# Recognition of FlhD by an antibody Fv

The target was the flagellar transcriptional regulator FlhD from Pseudomonadota: MTYDFSQINLQYLIHARDLTRRDPQLAATLTGLADDLAHMLAELTPYQLSQITQIKLPLLIPRQETWWWSRLFAAVREGRAEEIATIMEHATLFTVR

The starting Fv, numbered sequentially along each chain, was: VH: EVQLQQSGPELVKPGASVKMSCKASGYAFILLPMHWVKQKPGQGLEWIGYILALNGKIKYNEKFKGKATLTSDKSSSTAYMELSSLTSEDSAVYYCARGPALDYWGQGTLVTVSA VL: DIVMTQSPATLSVTPGDRVSLSCRASQSIFTFLHWYRQKSHESPRLLIKYADVLESGIPSRFSGSGSGSDFTLSINSVEPEDVGVYYCQNAYRLRLTFGSGTKLEIK

The predicted pose of the binder on its target:
């Protein structure tokens, strides 16, 4: 069994870093990173971040509860476009800050 | 803890305007819509609209367009509703409630329109 | 607008009874249906979200079912504290409409 989430991990952190540089409040809210960690991340260069590719395990987990994913997957499987659109409108981001 | 604290009761004259507030705490204010709901004494609930601070999106119940104006202040995590050209039909309790499922409600702001 | 019709208007019960409250939408709203209880002089409280998802902190005697246009709130053993007005609420497309309510009373 093989898995490699290293590129996904890196892309996420690059986006999070760039967002933190532009809008620290929004970045903290969207990523859930503590202010100190976001600051440290914002100071890294893309090359320094590339060391993350050594980590193959996913560093990210889905935010939404199981019932939300179940309904989304069912709606997608059945091609129910208006239901999908409404699910997206109702999407909830949970951050502890 | 999630809390929505609304401004105090208002006694106002017909034709005037009133602006009420709903201060949010304990969650990411800009990511969830804030809804406003009207309840006249002894009656049911009537949706007014919502505002999403993240991108400034506002949606009104057509019945309240021109009557209600929704705004927010990201820095203070406060949503506002202004009611204009008040009449006795506007006398009600007005709630703010966090969406998308209205899981937290403010305590309500009583507006009494009286000559 | 999507009209939400609740029945019965008033329900008088004895503690321990199993009760069911009906809510019907004028068109399909899939599972975008929430249930609230409002006790006298209080703000409404969310009980069930998205037709059948029990809100955190709500007793397990409450349950919801249905999809499309017909929905039911069930209380499997009514307690005296359950007195109040129960509202269903359409949330399809975040254009909210409430039912007129069902008043639950204890005999």
């Amino acid at each position: 069994m093989t898995y490699d989430f290293s590129q996904i991990n890196l892309q996420y952190l690059i986006h999070a870093r760039d967002l933190t540089r532009r809008d620290p409040q929004l970045a903290a809210t969207l990523t859930g990173l503590a202010d100190d960690l976001a600051h440290m991340l914002a100071e890294l260069t893309p090359y320094q971040l590339s060391q993350i590719t050594q980590i193959k395990l996913p560093l990210l987990i889905p935010r939404q509860e199981t019932w939300w994913w179940s309904r989304l997957f069912a709606a997608v499987r059945e091609g129910r476009a208006e239901e999908i659109a409404t699910i997206m409108e109702h999407a909830t981001l949970f951050t502890v800050r | 803890e999630v809390q929505l604290q609304q401004s105090g009761p208002e006694l106002v004259k017909p034709g005037a305007s009133v602006k009420m507030s709903c201060k949010a705490s304990g969650y990411a204010f800009i990511l969830l819509p804030m809804h406003w709901v009207k309840q006249k004494p002894g009656q049911g609930l009537e949706w007014i609209g919502y505002i999403l601070a993240l991108n400034g999106k506002i949606k009104y119940n057509e019945k309240f367009k021109g009557k209600a104006t929704l705004t927010s202040d990201k820095s203070s995590s406060t949503a506002y509703m202004e009611l204009s050209s008040l009449t006795s039909e506007d006398s009600a309790v007005y709630y703010c409630a966090r969406g998308p499922a209205l899981d937290y409600w403010g305590q309500g702001t009583l507006v009494t329109v009286s000559a | 607008d999507i009209v939400m019709t609740q029945s019965p208007a008033t329900l008088s019960v004895t503690p321990g009874d199993r009760v069911s409250l009906s809510c019907r939408a004028s068109q399909s709203i899939f599972t975008f249906l929430h249930w609230y209880r409002q006790k006298s002089h209080e703000s409404p409280r969310l009980l069930i979200k998205y037709a059948d998802v029990l809100e955190s902190g709500i007793p397990s005697r409450f349950s919801g079912s249905g999809s499309g246009s017909d929905f039911t709130l069930s209380i499997n053993s009514v307690e005296p504290e359950d007195v109040g007005v129960y509202y269903c609420q359409n949330a399809y497309r975040l254009r909210l409409t409430f039912g007129s309510g069902t008043k639950l009373e204890i005999k």

None of these binders was made or assayed; all structures and binding effects were computed.

## The VL surface facing R71

The predicted effect of VL T31I on binding, judged against the starting design, was a reduction. The threonine had hydrogen-bonded to FlhD R71, and the mutant could not be placed reliably on the target. Isoleucine cannot form that bond, which may explain the loss. The starting design remained the parent, the best design so far.

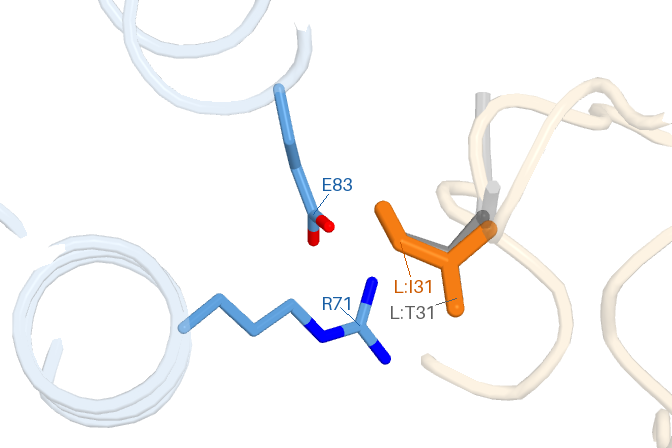
VL T31I near FlhD R71 and E83, with the old side chain gray, the new one orange and target residues blue. In every panel, a dashed line is a polar contact in that particular model; the description keeps to bonds found in a majority of the models.

Carrying VL Y50A, the binder formed a modelled interaction that roughly matched the parent's. Alanine gave up the tyrosine's packing and hydrogen bond with FlhD H90, but kept the contact with W67 and the backbone hydrogen bond to R71. The ring therefore seemed dispensable. The parent was retained.

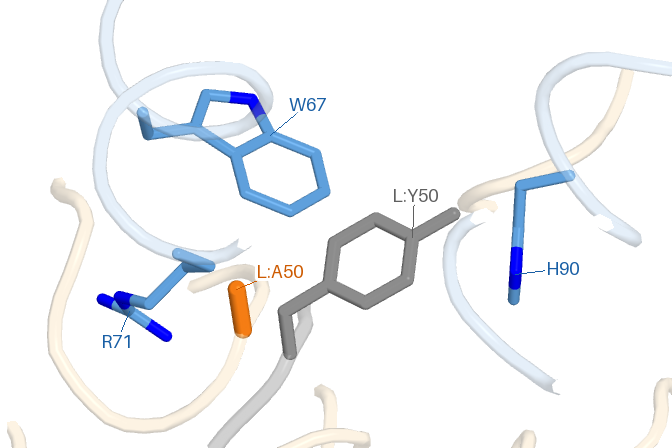
VL Y50A with FlhD W67, R71 and H90.

## Contacts on either side of H90

VH L32N + VL Y92F made predicted binding stronger. VL F92 traded a hydrogen bond to FlhD E82 for packing against it and still rested on T86, whose helix face gained a backbone hydrogen bond from VL R93. VH N32 only grazed FlhD T92 and F94. Neither substitution could be credited alone, and both passed into the new parent.

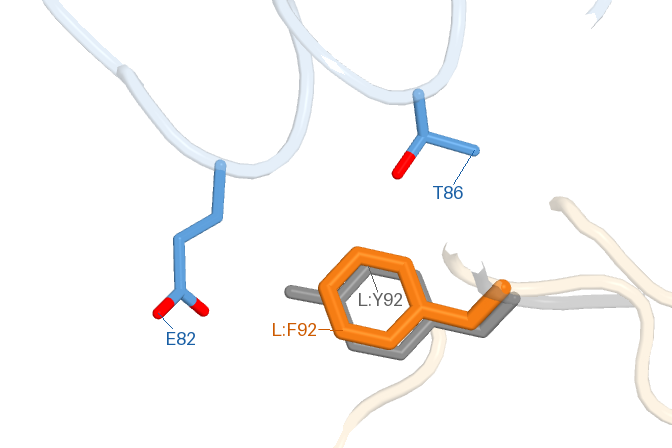
VL Y92F with FlhD E82 and T86.

With VH P100L + VL Y50R installed, the Fv was predicted to be an inferior binder. VH L100 reached beyond FlhD H90 to L93 and F94. However, VL R50 put a positive charge beside FlhD R71, and the salt bridge from VL D52 to R71 disappeared. Since alanine had been tolerated at VL 50, repulsion was a likelier cause than loss of the ring. The parent stood.

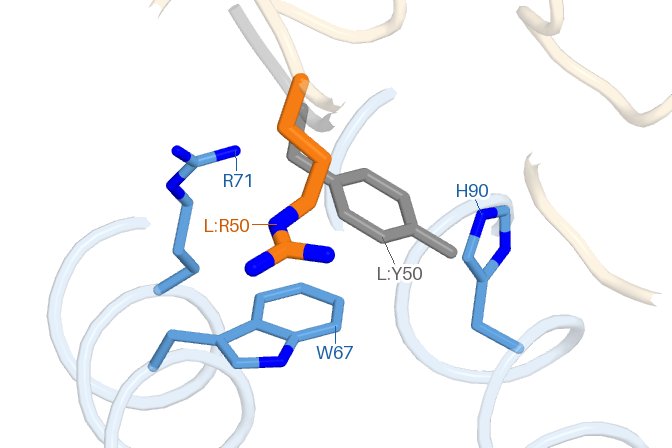
VL Y50R with FlhD W67, R71 and H90.

According to the model, VH A28T likely had little effect on binding. Threonine lay against FlhD T29, which alanine had only brushed, but this added contact brought no clear benefit and was not kept.

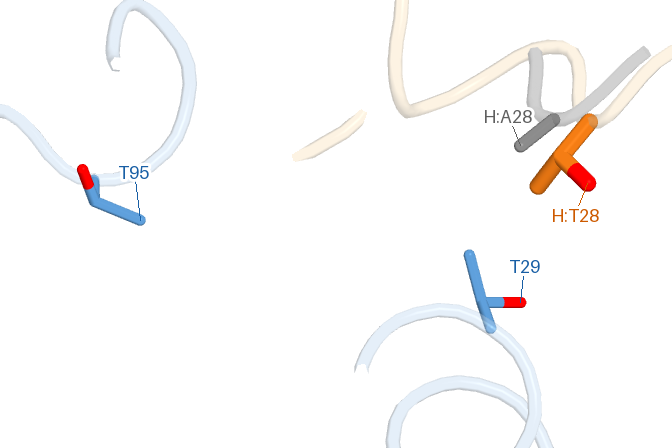
VH A28T with FlhD T29 and T95.

The computed effect of VH P33A + VL T31W + VL L96F was an improvement over the parent. VL W31 replaced the hydrogen bond to FlhD R71 with packing against R71 and I87, and hydrogen-bonded to E83. Unlike isoleucine, tryptophan offers both a broad flat surface and a hydrogen-bond donor, which plausibly suited this mixed patch. VH A33 met FlhD L93, where proline had made no steady contact, while VL F96 lightly touched H90 and L93. All three were carried forward, their separate contributions unresolved.

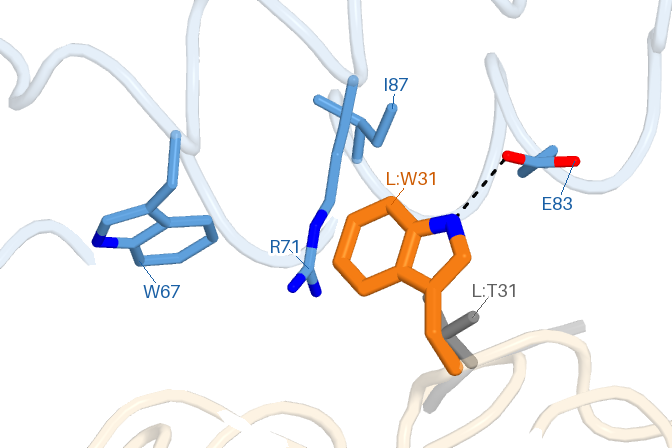
VL T31W with FlhD W67, R71, E83 and I87.

## The acidic helix face from E82 to E89

Carrying VL F92M + VL L94D, the binder was expected to hold FlhD more weakly than the parent did. Methionine kept little of the ring's contact with FlhD E82 and T86. Aspartate placed a negative charge beside E89, against which leucine had packed. Lost surface and repulsion may both have contributed, and the mutant was set aside.

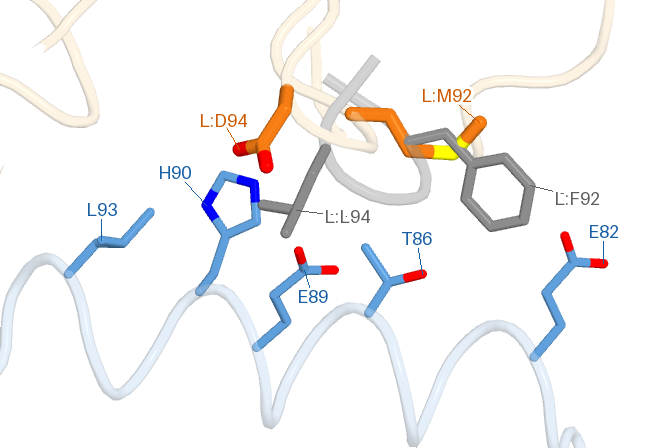
VL L94D and VL F92M with FlhD E82, T86, E89, H90 and L93.

VL F32P + VL F92W + VL R93V made predicted binding far weaker, and no dependable bound arrangement emerged. In the parent, VL F32 had covered FlhD E83, T86 and I87, VL F92 had lain against E82 and T86, and VL R93 had formed a salt bridge with E89. Altering all three probably undid the fit to this helix. The parent was unchanged.

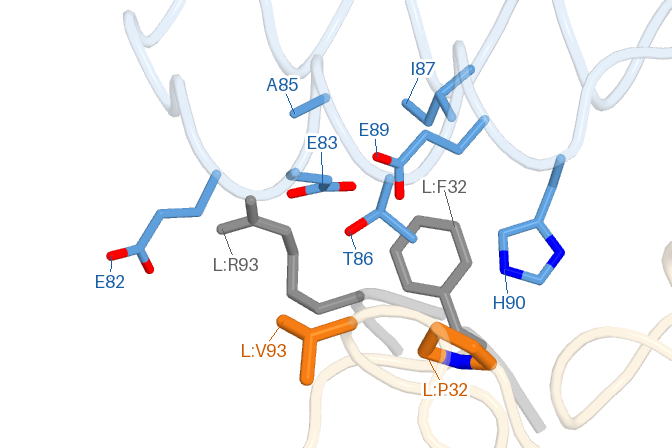
VL R93V and VL F32P with FlhD E82, E83, A85, T86, I87, E89 and H90.

## The C-terminal segment and the adjoining helix

With VH N32T installed, the Fv was modelled as a superior binder. In the parent, the asparagine had hydrogen-bonded to FlhD T95 and the backbone of F94, whereas threonine made only glancing contact with L93 and T95. Next door, however, VH A33 gained a backbone-to-backbone hydrogen bond with FlhD L93. Threonine may have let the two main chains align more closely. This mutant became the parent.

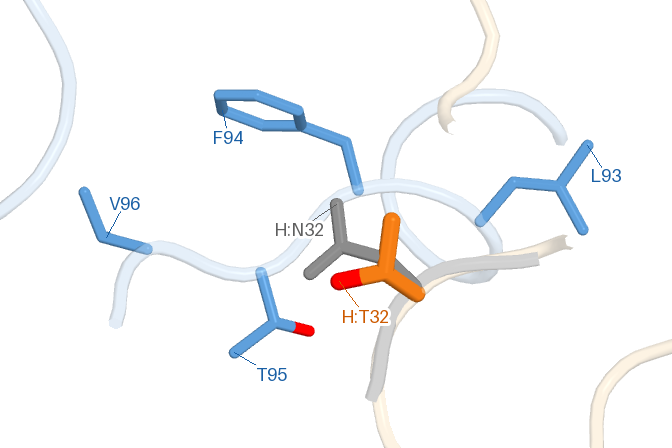
VH N32T with FlhD L93, F94, T95 and V96.

The model indicated that VL F32L + VL D52I likely diminished binding greatly. Leucine touched FlhD T86 and H90 but lost the ring's contacts with E83 and I87, and isoleucine could not maintain the salt bridge to R71. The backbone bond between VH A33 and FlhD L93 also vanished, suggesting that the disturbance spread across the interface. Neither substitution was kept.

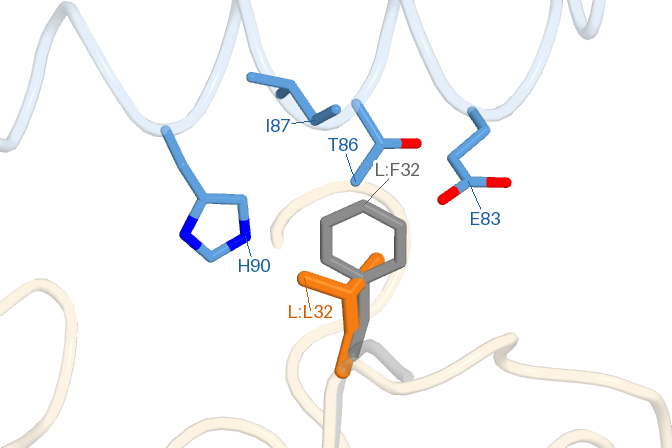
VL F32L with FlhD E83, T86, I87 and H90.

Judged against the parent, the predicted effect of VH A101P was an improvement. Alanine had made no steady contact, and proline itself hardly reached FlhD F94. Yet VH D103 took over from VH P100 against F94, and VH L52 met FlhD L93. The gain was probably indirect, with proline restraining CDR-H3 in a useful shape. The substitution was carried forward.

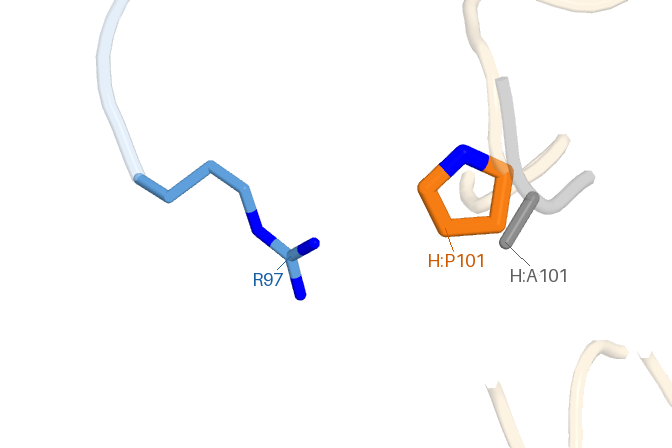
VH A101P with FlhD R97.

## The loops surrounding L93 and their VL partners

Carrying VH T32W + VH A33I + VL R93K, the binder formed a far weaker modelled interaction than the parent. VH W32 contacted FlhD T95 and V96 instead of F94, and the backbone bonds from VH L31 to T95 and from VH 33 to L93 were lost, perhaps through crowding. VL K93 kept the salt bridge to FlhD E82 but not the one to E89, consistent with lysine's less extensive charged group. The parent was retained.

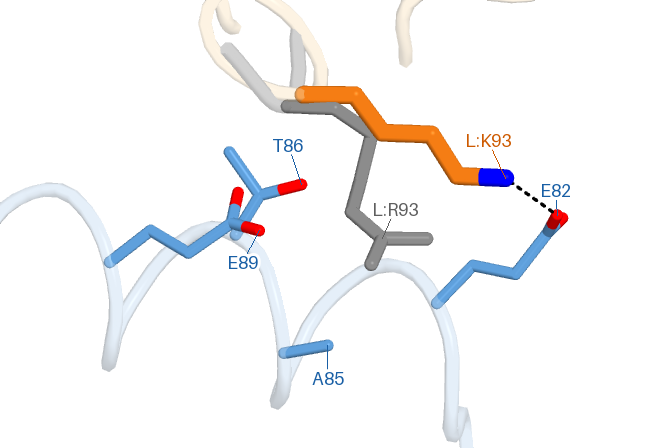
VL R93K with FlhD E82, A85, T86 and E89.

VH P101T + VL A51E made predicted binding weaker. Neither new side chain touched FlhD steadily, so direct contacts did not explain the result. VH D103 left FlhD F94 and VH L31 lost its backbone bond to T95, in keeping with a shaping role for the proline, although the glutamate may have contributed. The mutant was dropped.

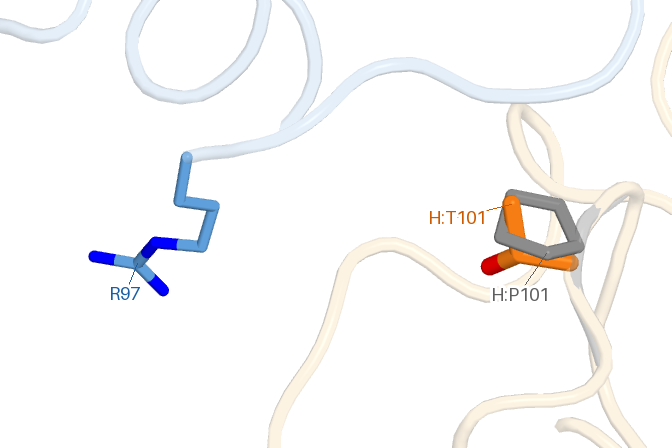
VH P101T with FlhD R97.

With VH L31W + VH P100S + VL W31R installed, the Fv was expected to be an inferior binder. VH W31 kept contact with FlhD L26 and T29 but lost L30 and T95, and VH S100 touched F94 in place of H90 and L93. VL R31 brought like charge close to FlhD R71 and lost the contacts with E83 and I87. Any of these could have been costly, and the parent stood.

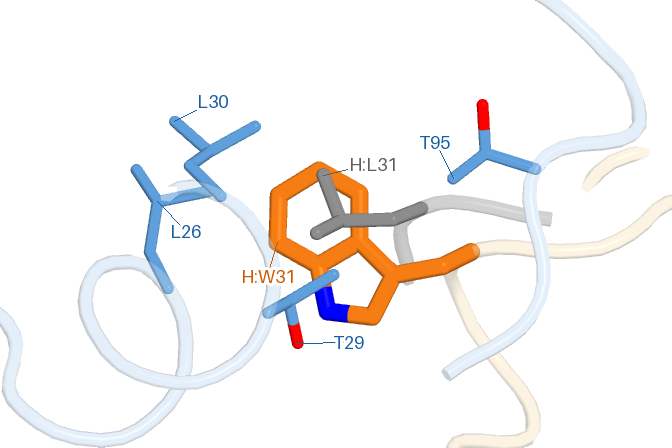
VH L31W with FlhD L26, T29, L30 and T95.

By the model's account, VH A33P + VL W31T likely diminished binding sharply. Both substitutions restored starting residues. VH P33 still touched FlhD L93 but lost the backbone hydrogen bond, which proline, lacking an amide hydrogen, cannot donate. VL T31 regained its bond to FlhD R71 but gave up E83 and I87. The parent kept alanine and tryptophan.

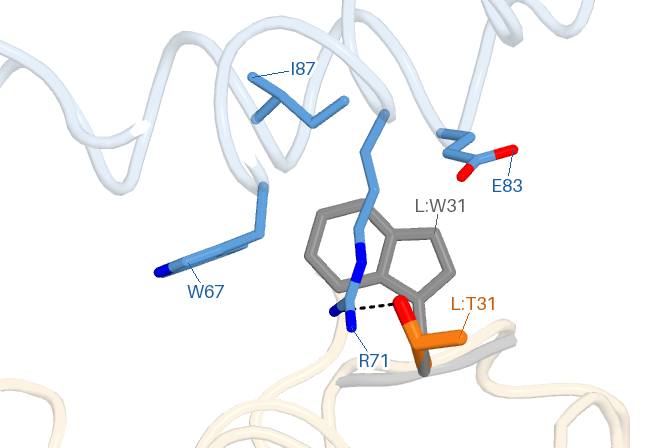
VL W31T with FlhD W67, R71, E83 and I87.

The computed effect of VH P100M, relative to the parent, was about neutral. Methionine lay against FlhD H90 and L93 as proline had, suggesting that either nonpolar side chain could serve. In CDR-H1, new contacts with FlhD V96 accompanied loss of the backbone bond to T95. Proline was retained.

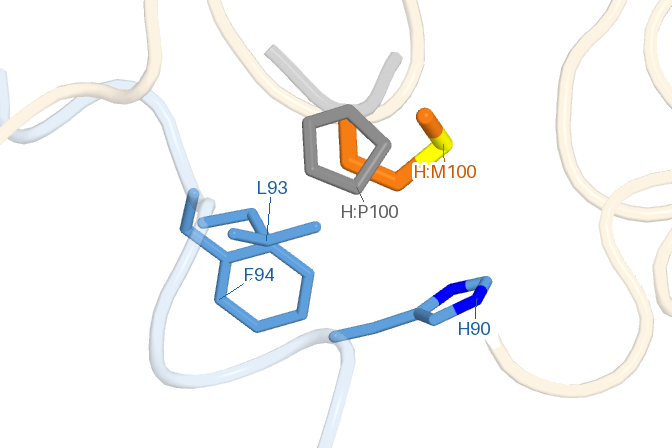
VH P100M with FlhD H90, L93 and F94.

## The interface as a whole

The best design carried VH L32T + P33A + A101P and VL T31W + Y92F + L96F. It was predicted to bind far better than the starting Fv, with moderate confidence in the modelled interface.

Its sequence was: VH: EVQLQQSGPELVKPGASVKMSCKASGYAFILTAMHWVKQKPGQGLEWIGYILALNGKIKYNEKFKGKATLTSDKSSSTAYMELSSLTSEDSAVYYCARGPPLDYWGQGTLVTVSA VL: DIVMTQSPATLSVTPGDRVSLSCRASQSIFWFLHWYRQKSHESPRLLIKYADVLESGIPSRFSGSGSGSDFTLSINSVEPEDVGVYYCQNAFRLRFTFGSGTKLEIK

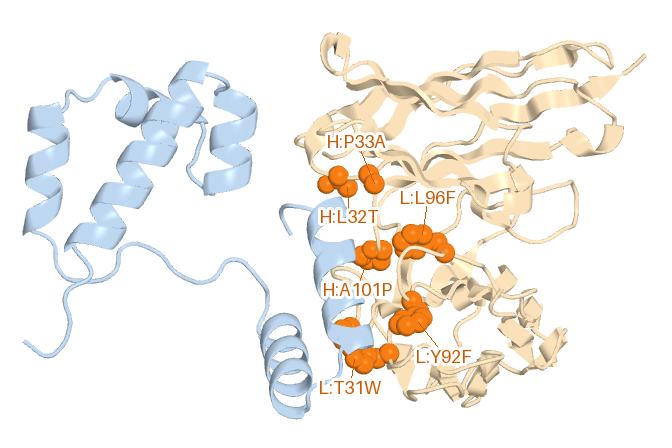
The final complex, with FlhD pale blue, the Fv pale orange and side chains that differ from the start as orange spheres.

Along the FlhD helix from E82 to H90, the predictions favored aromatic rings at VL 31, 32 and 92, arginine at VL 93 to bridge E82 and E89, and an acidic VL 52 opposite R71. At the C-terminal segment, they favored leucine at VH 31 and compact residues at VH 32 and 33, allowing backbone bonds with FlhD L93 and T95. A nonpolar VH 100 and proline at VH 101 completed that site, while VH 28 and the ring of VL Y50 appeared less important.

Judging mostly from combined substitutions, the features to avoid were positive charge beside FlhD R71, negative charge beside E89, loss of the VL rings along the helix, and bulk or proline where CDR-H1 paired with the target's backbone.